# Side-chain swaps in a minibinder for ATPase P

The target is ATPase P from Candidatus Cloacimonadota, possibly a single domain of it.

Target sequence: MIEIDIPGVTNLNIKNVVFDVNGTLAVDGKIDSTTKKKLQDISHKVNVYILTADTYGTIFHEMKDTGINITKITPLDEAKQKEKFVKKLGEKKTIAVGNGANDALMLKTSALGICVIDREGAFVQSIQNADIVIFGKENVFELLENPKRIVATMRR

Starting binder: MKLEELIEDMKKGGRVVVVLSPFKDEKAKKKIEKALDKYVKNTPPEYKKNIEKSVKVIIKIIREQ

Predicted complex (target, then binder):
Amino acid sequence: MIEIDIPGVTNLNIKNVVFDVNGTLAVDGKIDSTTKKKLQDISHKVNVYILTADTYGTIFHEMKDTGINITKITPLDEAKQKEKFVKKLGEKKTIAVGNGANDALMLKTSALGICVIDREGAFVQSIQNADIVIFGKENVFELLENPKRIVATMRR
Amino acid sequence: MKLEELIEDMKKGGRVVVVLSPFKDEKAKKKIEKALDKYVKNTPPEYKKNIEKSVKVIIKIIREQ
């Protein structure tokens, strides 16, 4: 469980973190060993879910021995599938992490939406729907490991 | 982390974490905008256009709150 104390709003008790893969975690459908280790480290505190189309099974193969939950998203209406998955887990105890057009709904519905801005930038609506914008995916892991670094009030 | 510490970290080119919440302190808003502009200037040319677009959205959100 990750506790986040946001002064003037509400305390968040996070049990789940949901990551989109493409544009957020993976390069060319592959998750590097450093990212894999960071995901495993965080998974000792919370349930970690990776959302991916994984058409070729590459992500599933790379992650099968990690204890990380992989949820396959089909190509049709991906944004709604991601939102529904976050709701199924319990949106008030779930962090969503993404950057693309298909992430905007899950970022909005989660208790804490994190938009990652890396080399490709991020979709405008995902930036608007996020509570936190982080530059560089590595800094997402730093935040989750050190949640006291969150300086904010909740909004939306 | 206090807002001042976040701003100082951004100025040094360190980790960049921006909270999209209403800022009541106008001096803090201006400091964050300057730090974001510096982040764009320090971004390698290959990625600068994409990063700049995202930063402009963030700055607009901050200003309109």

Every structure and effect described here comes from computational prediction, not measurement.

1. The first variant changes serine 54 to leucine in the binder's third helix. The starting design, our initial running best, has no reliable placement on the target, so Ser54 has no assignable contacts. The swap is predicted to be harmful. The placement stays uncertain, leaving no structural explanation, and the serine is kept.

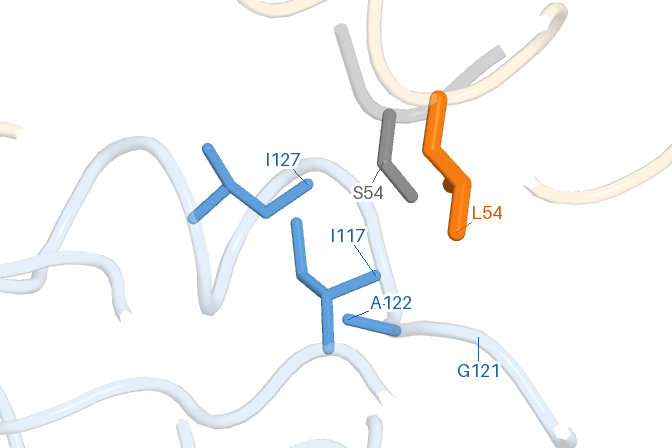
Serine 54 to leucine near target Ile117, Gly121, Ala122 and Ile127, with the old side chain gray, the new one orange and target residues blue. These views use one predicted model apiece and draw its polar contacts as dashes; some don't hold up in repeat predictions, and the text doesn't count them.

2. Next comes leucine 3 to isoleucine in the first helix, again with no known partner. The swap is expected to leave affinity about the same. Moving the side chain's branch point does not settle how the binder docks, and Leu3 stays.

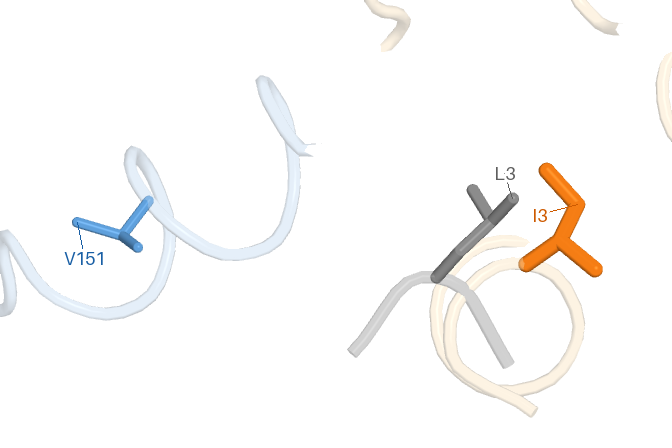
Leucine 3 to isoleucine, with target Val151.

3. Swapping valine 57 to alanine shortens a third-helix residue whose contacts are also undetermined. This is predicted to be harmless. Ala57 rests against target Val124, a suitable nonpolar partner, but the contact brings no overall gain and the swap is dropped.

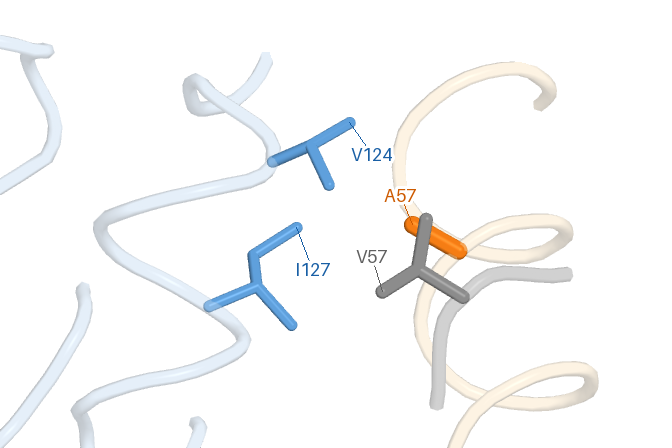
Valine 57 to alanine, with target Val124 and Ile127.

4. In a binder loop, arginine 15 to threonine removes a positive charge that has no established partner. No real change in binding is predicted. The binding mode remains unresolved, and the running best stands.

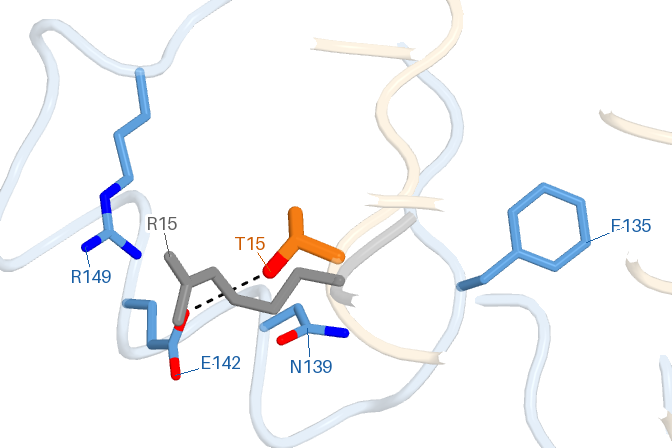
Arginine 15 to threonine, with target Phe135, Asn139, Glu142 and Arg149.

5. Methionine 1 to arginine charges the side chain at the binder's N-terminus, where no contact can yet be assigned. The predicted effect is neutral. Arg1 finds no lasting partner on the target, which may be why it matters so little. Met1 is retained.

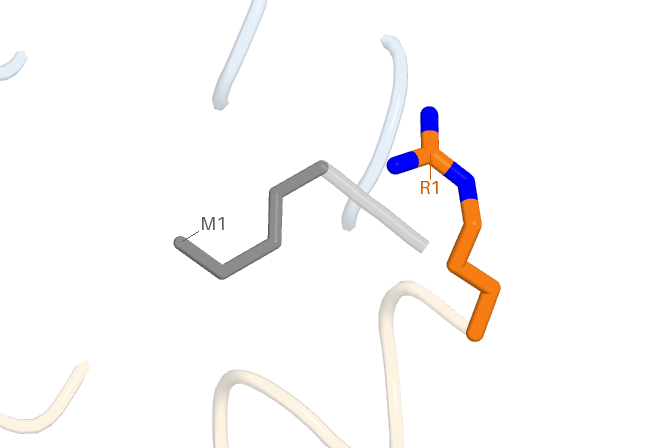
Methionine 1 to arginine, with the old binder overlaid on the new pose and no target residue near enough to draw.

6. This variant changes arginine 15 to histidine, the loop's original contacts still being unknown. It is expected neither to help nor to hurt. The histidine lies against target Asn139, but that is not enough to displace the running best.

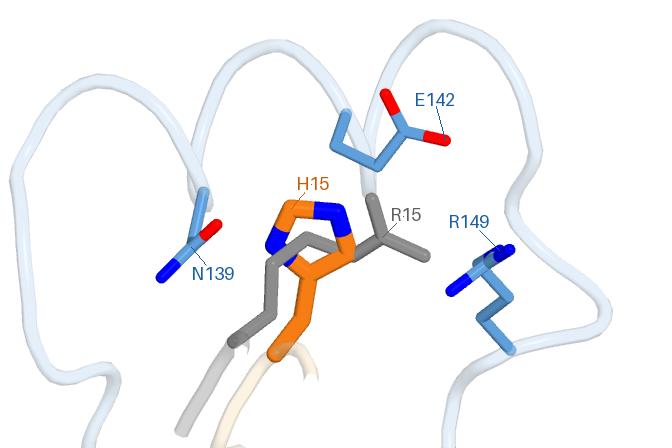
Arginine 15 to histidine, with target Asn139, Glu142 and Arg149.

7. Valine 19 to aspartate puts an acid in the binder's strand, replacing a residue with no dependable contacts. Predicted affinity hardly moves. The complex is still ill-defined, so this says little about whether a docked strand would accept the charge. The swap is set aside.

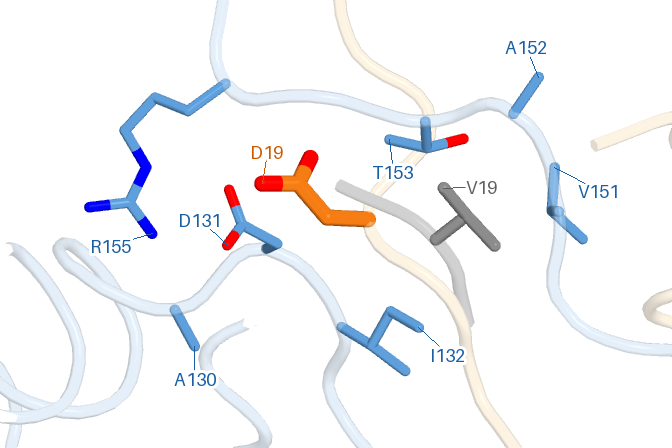
Valine 19 to aspartate, with target Asp131, Ile132, Thr153 and Arg155 among the residues drawn.

8. Just past the strand, leucine 20 to tryptophan enlarges a loop residue whose partners are undefined. The swap is predicted to diminish binding. The large ring may be hard to accommodate, but without a trustworthy placement that is a guess. Leu20 stays.

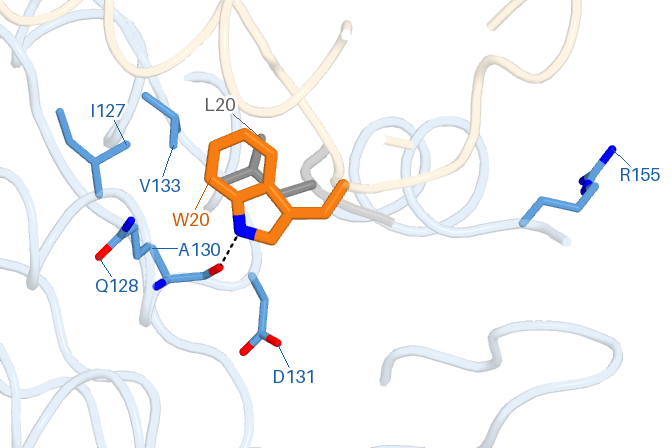
Leucine 20 to tryptophan, with target Ile127, Ala130, Asp131 and Val133 among the residues drawn.

9. Leucine 3 to tyrosine tries an aromatic ring in the first helix, where the leucine has no assigned contact. It is predicted to be harmless. Like isoleucine, tyrosine leaves the docking unsettled, and the starting design remains the running best.

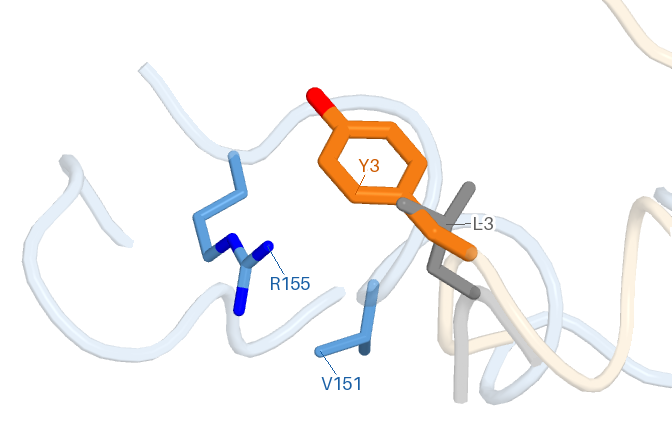
Leucine 3 to tyrosine, with target Val151 and Arg155.

10. Valine 19 to proline revisits the strand residue, which still has no defined partner. This swap is expected to enhance affinity. The binder now takes a definite position, with Pro19 against target Thr153. Proline restricts the backbone and offers a compact nonpolar ring, so it may shape the end of the strand for docking in a way that valine and aspartate do not. The variant becomes the running best.

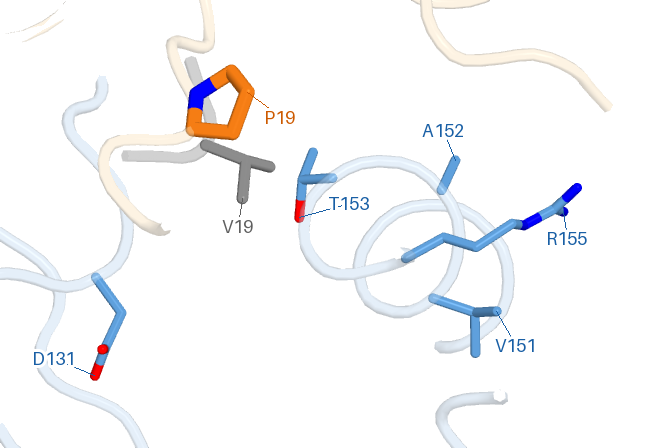
Valine 19 to proline, with target Asp131, Val151, Ala152, Thr153 and Arg155.

11. Valine 17 to isoleucine adds one carbon to a strand residue that touches target Ile134. Binding is predicted to be essentially unchanged. Ile17 keeps that contact; elsewhere, binder Ile61 reaches target Ile127 and binder Met10 leaves target Arg149. Either branched, hydrophobic residue seems to suit the site, and the valine is kept.

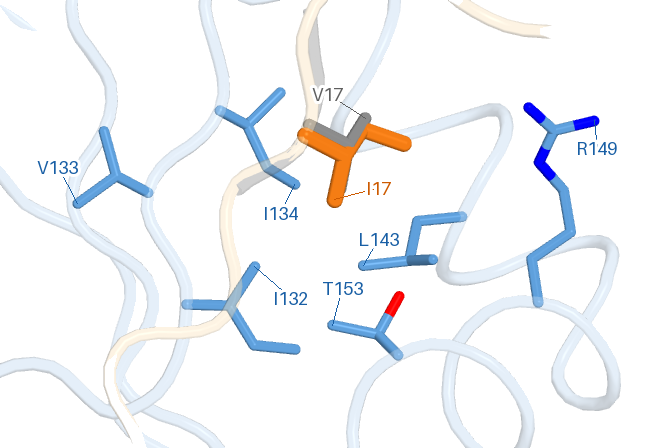
Valine 17 to isoleucine, with target Ile132, Val133, Ile134 and Leu143 among the residues drawn.

12. Serine 54 to alanine removes a hydroxyl group. In the running best, the serine touches target Ile117 and hydrogen-bonds to the backbone of target Ala122. The swap is expected to hurt. Ala54 still meets Ile117 but loses the hydrogen bond, while binder Leu6 and Met10 come away from target Arg149, and Leu6 from Ala152 too. Neither alanine nor the earlier leucine has a hydroxyl, suggesting that this small polar group helps position the helix. Ser54 stays.

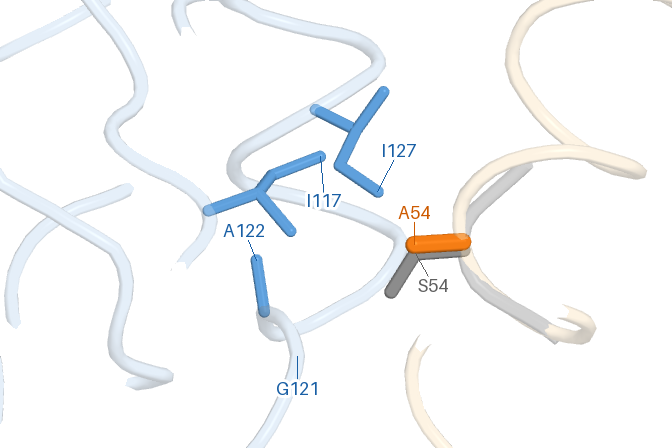
Serine 54 to alanine, with target Ile117, Gly121, Ala122 and Ile127.

13. Glutamate 52 to lysine reverses a charge in the third helix, at a residue with no persistent target contact. The swap is predicted to be harmless. Lys52 also stays clear of the target, which probably explains the tolerance. Binder Met1 and Ile61 pick up target Ala152 and Ile127, respectively, and Met10 loses target Arg149, with no net benefit. The running best is unchanged.

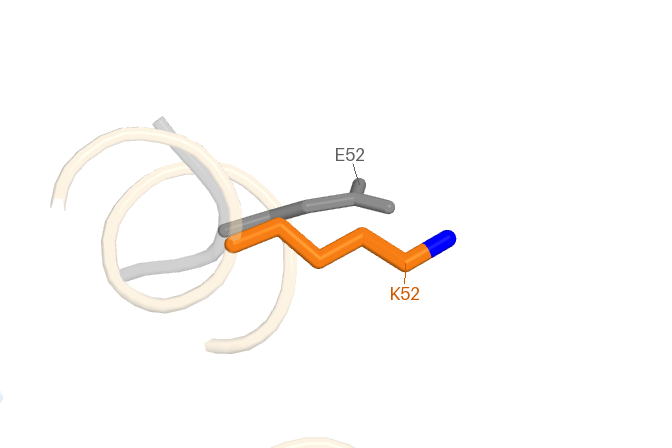
Glutamate 52 to lysine, with no target residue near enough to draw.

14. Arginine 15 to histidine is now tried with Pro19 present. Here the arginine touches target Asn139 and forms a salt bridge with target Glu142, but also sits near the like charge of target Arg149. Little change in affinity is expected. His15 touches and hydrogen-bonds to Asn139, giving up both the salt bridge and the repulsion, and binder Met10 again leaves Arg149. The gains and losses may cancel, and the swap is not adopted.

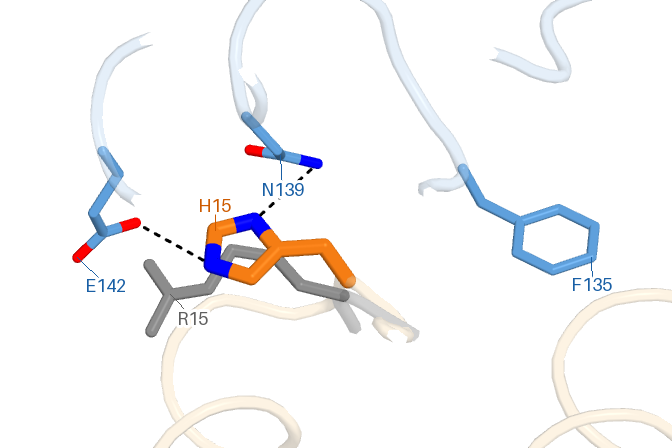
Arginine 15 to histidine, with target Phe135, Asn139 and Glu142.

15. In the second helix, leucine 36 to glutamine replaces a residue that lies against target Phe135. The variant is predicted to be very harmful. The binder no longer docks in any dependable way. A polar amide is probably a poor cover for the phenyl ring, and it may also disturb the binder's own hydrophobic packing. Leu36 is retained.

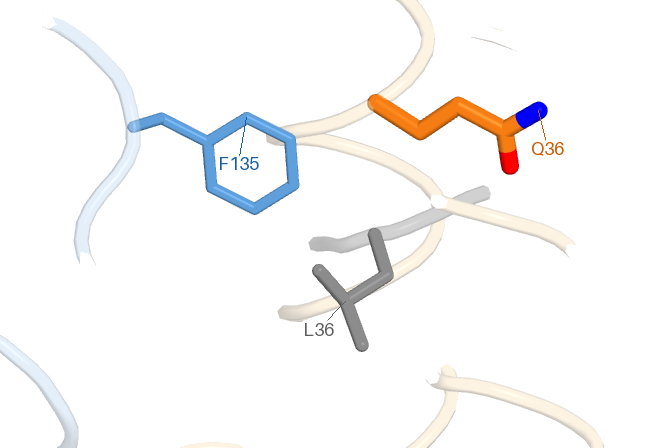
Leucine 36 to glutamine, with target Phe135.

16. Arginine 15 to glycine removes the side chain that contacts target Asn139 and Glu142 and approaches target Arg149. The swap is predicted to boost binding greatly. Gly15 only grazes target Phe135 and Asn139, but the first helix makes new contacts: binder Leu3 meets target Thr153, and Met10 moves from target Arg149 to Asn139 and Leu143. Binder Ser54 loses its contact with target Ile117. Removing the charge cannot be the whole explanation, since histidine brought no gain. More likely, glycine's small size or backbone freedom lets the helix settle against the target. This variant becomes the running best.

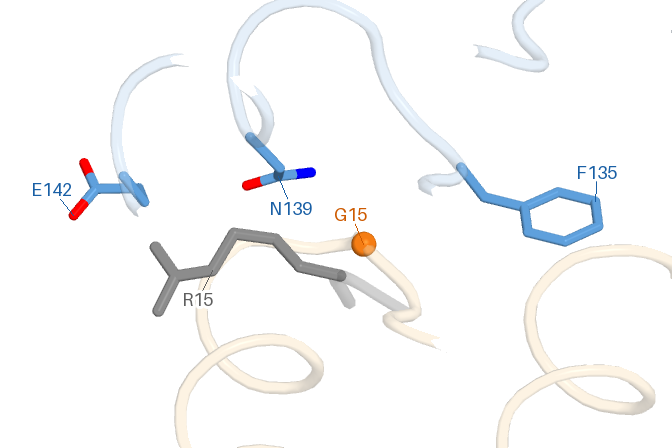
Arginine 15 to glycine, with target Phe135, Asn139 and Glu142.

17. Valine 16 to threonine exchanges a methyl group for a hydroxyl in the strand. The valine rests on target Phe135, and their backbones share a hydrogen bond. The swap is expected to reduce affinity sharply. Thr16 keeps both interactions, yet binder Leu3 and Met10 lose their newly gained contacts. Binder Ser21, Ser54 and Ile61 pick up target Arg155, Ile117 and Ile127, respectively, without making up the loss. A polar group beside the phenyl ring may be costly even when the shape is preserved. Val16 stays.

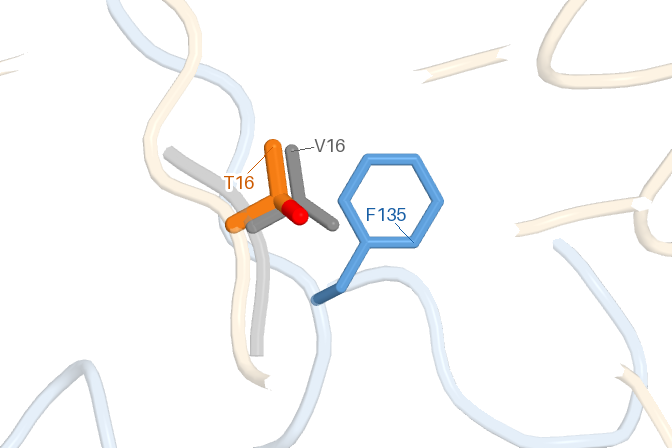
Valine 16 to threonine, with target Phe135.

18. Leucine 6 to isoleucine alters a first-helix residue that leans on target Arg149. This is expected to hurt considerably. Ile6 misses Arg149 and merely brushes target Thr153. Binder Leu3 loses Thr153 and Met10 loses target Asn139 and Leu143, although Ser54 regains target Ile117. Isoleucine branches closer to the backbone, which may spoil the helix's fit despite similar hydrophobicity. The leucine is kept.

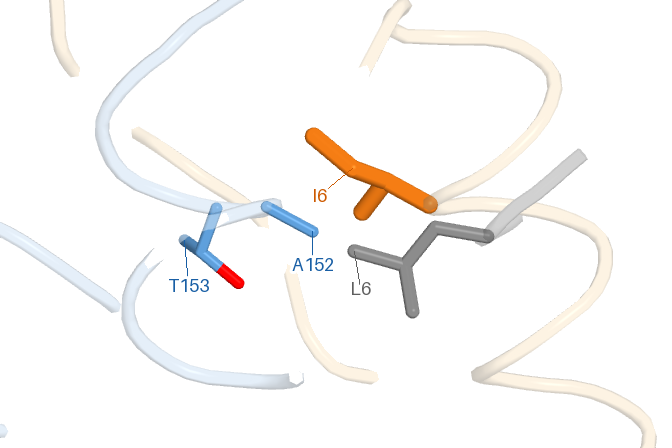
Leucine 6 to isoleucine, with the old binder overlaid on the new pose and target Ala152 and Thr153 drawn.

19. Valine 16 to leucine lengthens the strand residue that touches and pairs with target Phe135. A large drop in binding is predicted. Leu16 preserves the contact and the backbone hydrogen bond, but binder Leu3 loses target Thr153 and Met10 loses target Leu143, while Met1 and Ser54 gain target Ala152 and Ile117. The local contacts do not explain the drop. Taken with threonine, the result suggests that the site needs both valine's compact shape and its nonpolar character. The swap is rejected.

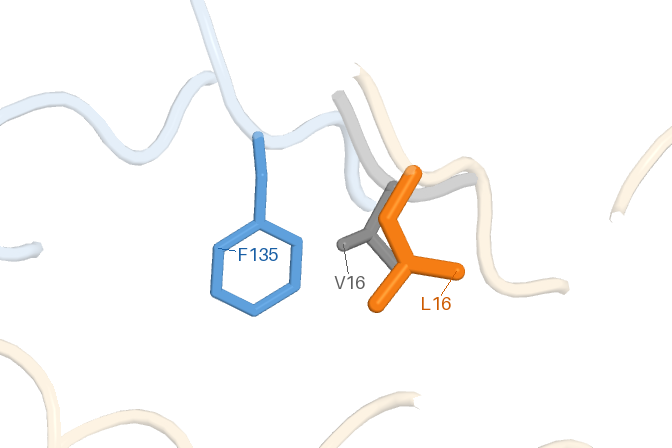
Valine 16 to leucine, with target Phe135.

The best design overall is variant 16, which carries valine 19 to proline and arginine 15 to glycine. It has a confidently modelled interface and is predicted to bind far better than the start.

Final binder: MKLEELIEDMKKGGGVVVPLSPFKDEKAKKKIEKALDKYVKNTPPEYKKNIEKSVKVIIKIIREQ

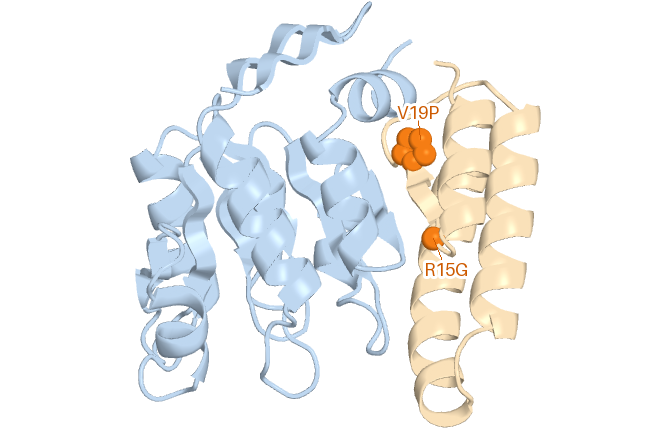
The final complex, with the target pale blue, the binder pale orange and the side chains that differ from the start as orange spheres.

For this target, the predictions favor a binder strand that pairs with an exposed target strand, surrounded by closely fitted nonpolar side chains. The backbones of binder Val16, Val18 and Leu20 hydrogen-bond to target Phe135, Val133 and Asp131, respectively. Phe135 is the hub, contacted by binder Val16, Leu36, Tyr39, Val55 and Ile58. Valine is preferred at 16 and leucine at 36, while position 17 accepts valine or isoleucine against target Ile134. Glycine at 15 and proline at 19 are favored at the strand's two ends.

On one flank, the models favor binder Leu6 against target Arg149, with Leu3 on target Thr153 and Met10 on target Asn139 and Leu143. On the other, they favor a small hydroxyl-bearing residue at 54 to bond with the backbone of target Ala122, while binder Leu20, Val57 and Ile61 cover the target helix bearing Val124, Ile127 and Gln128. The predictions argue against polar side chains beside Phe135, extra bulk at 16 or 54, isoleucine at 6 and, less certainly, tryptophan at 20. Even a salt bridge to target Glu142 appears worth giving up if the first helix can then fit more closely.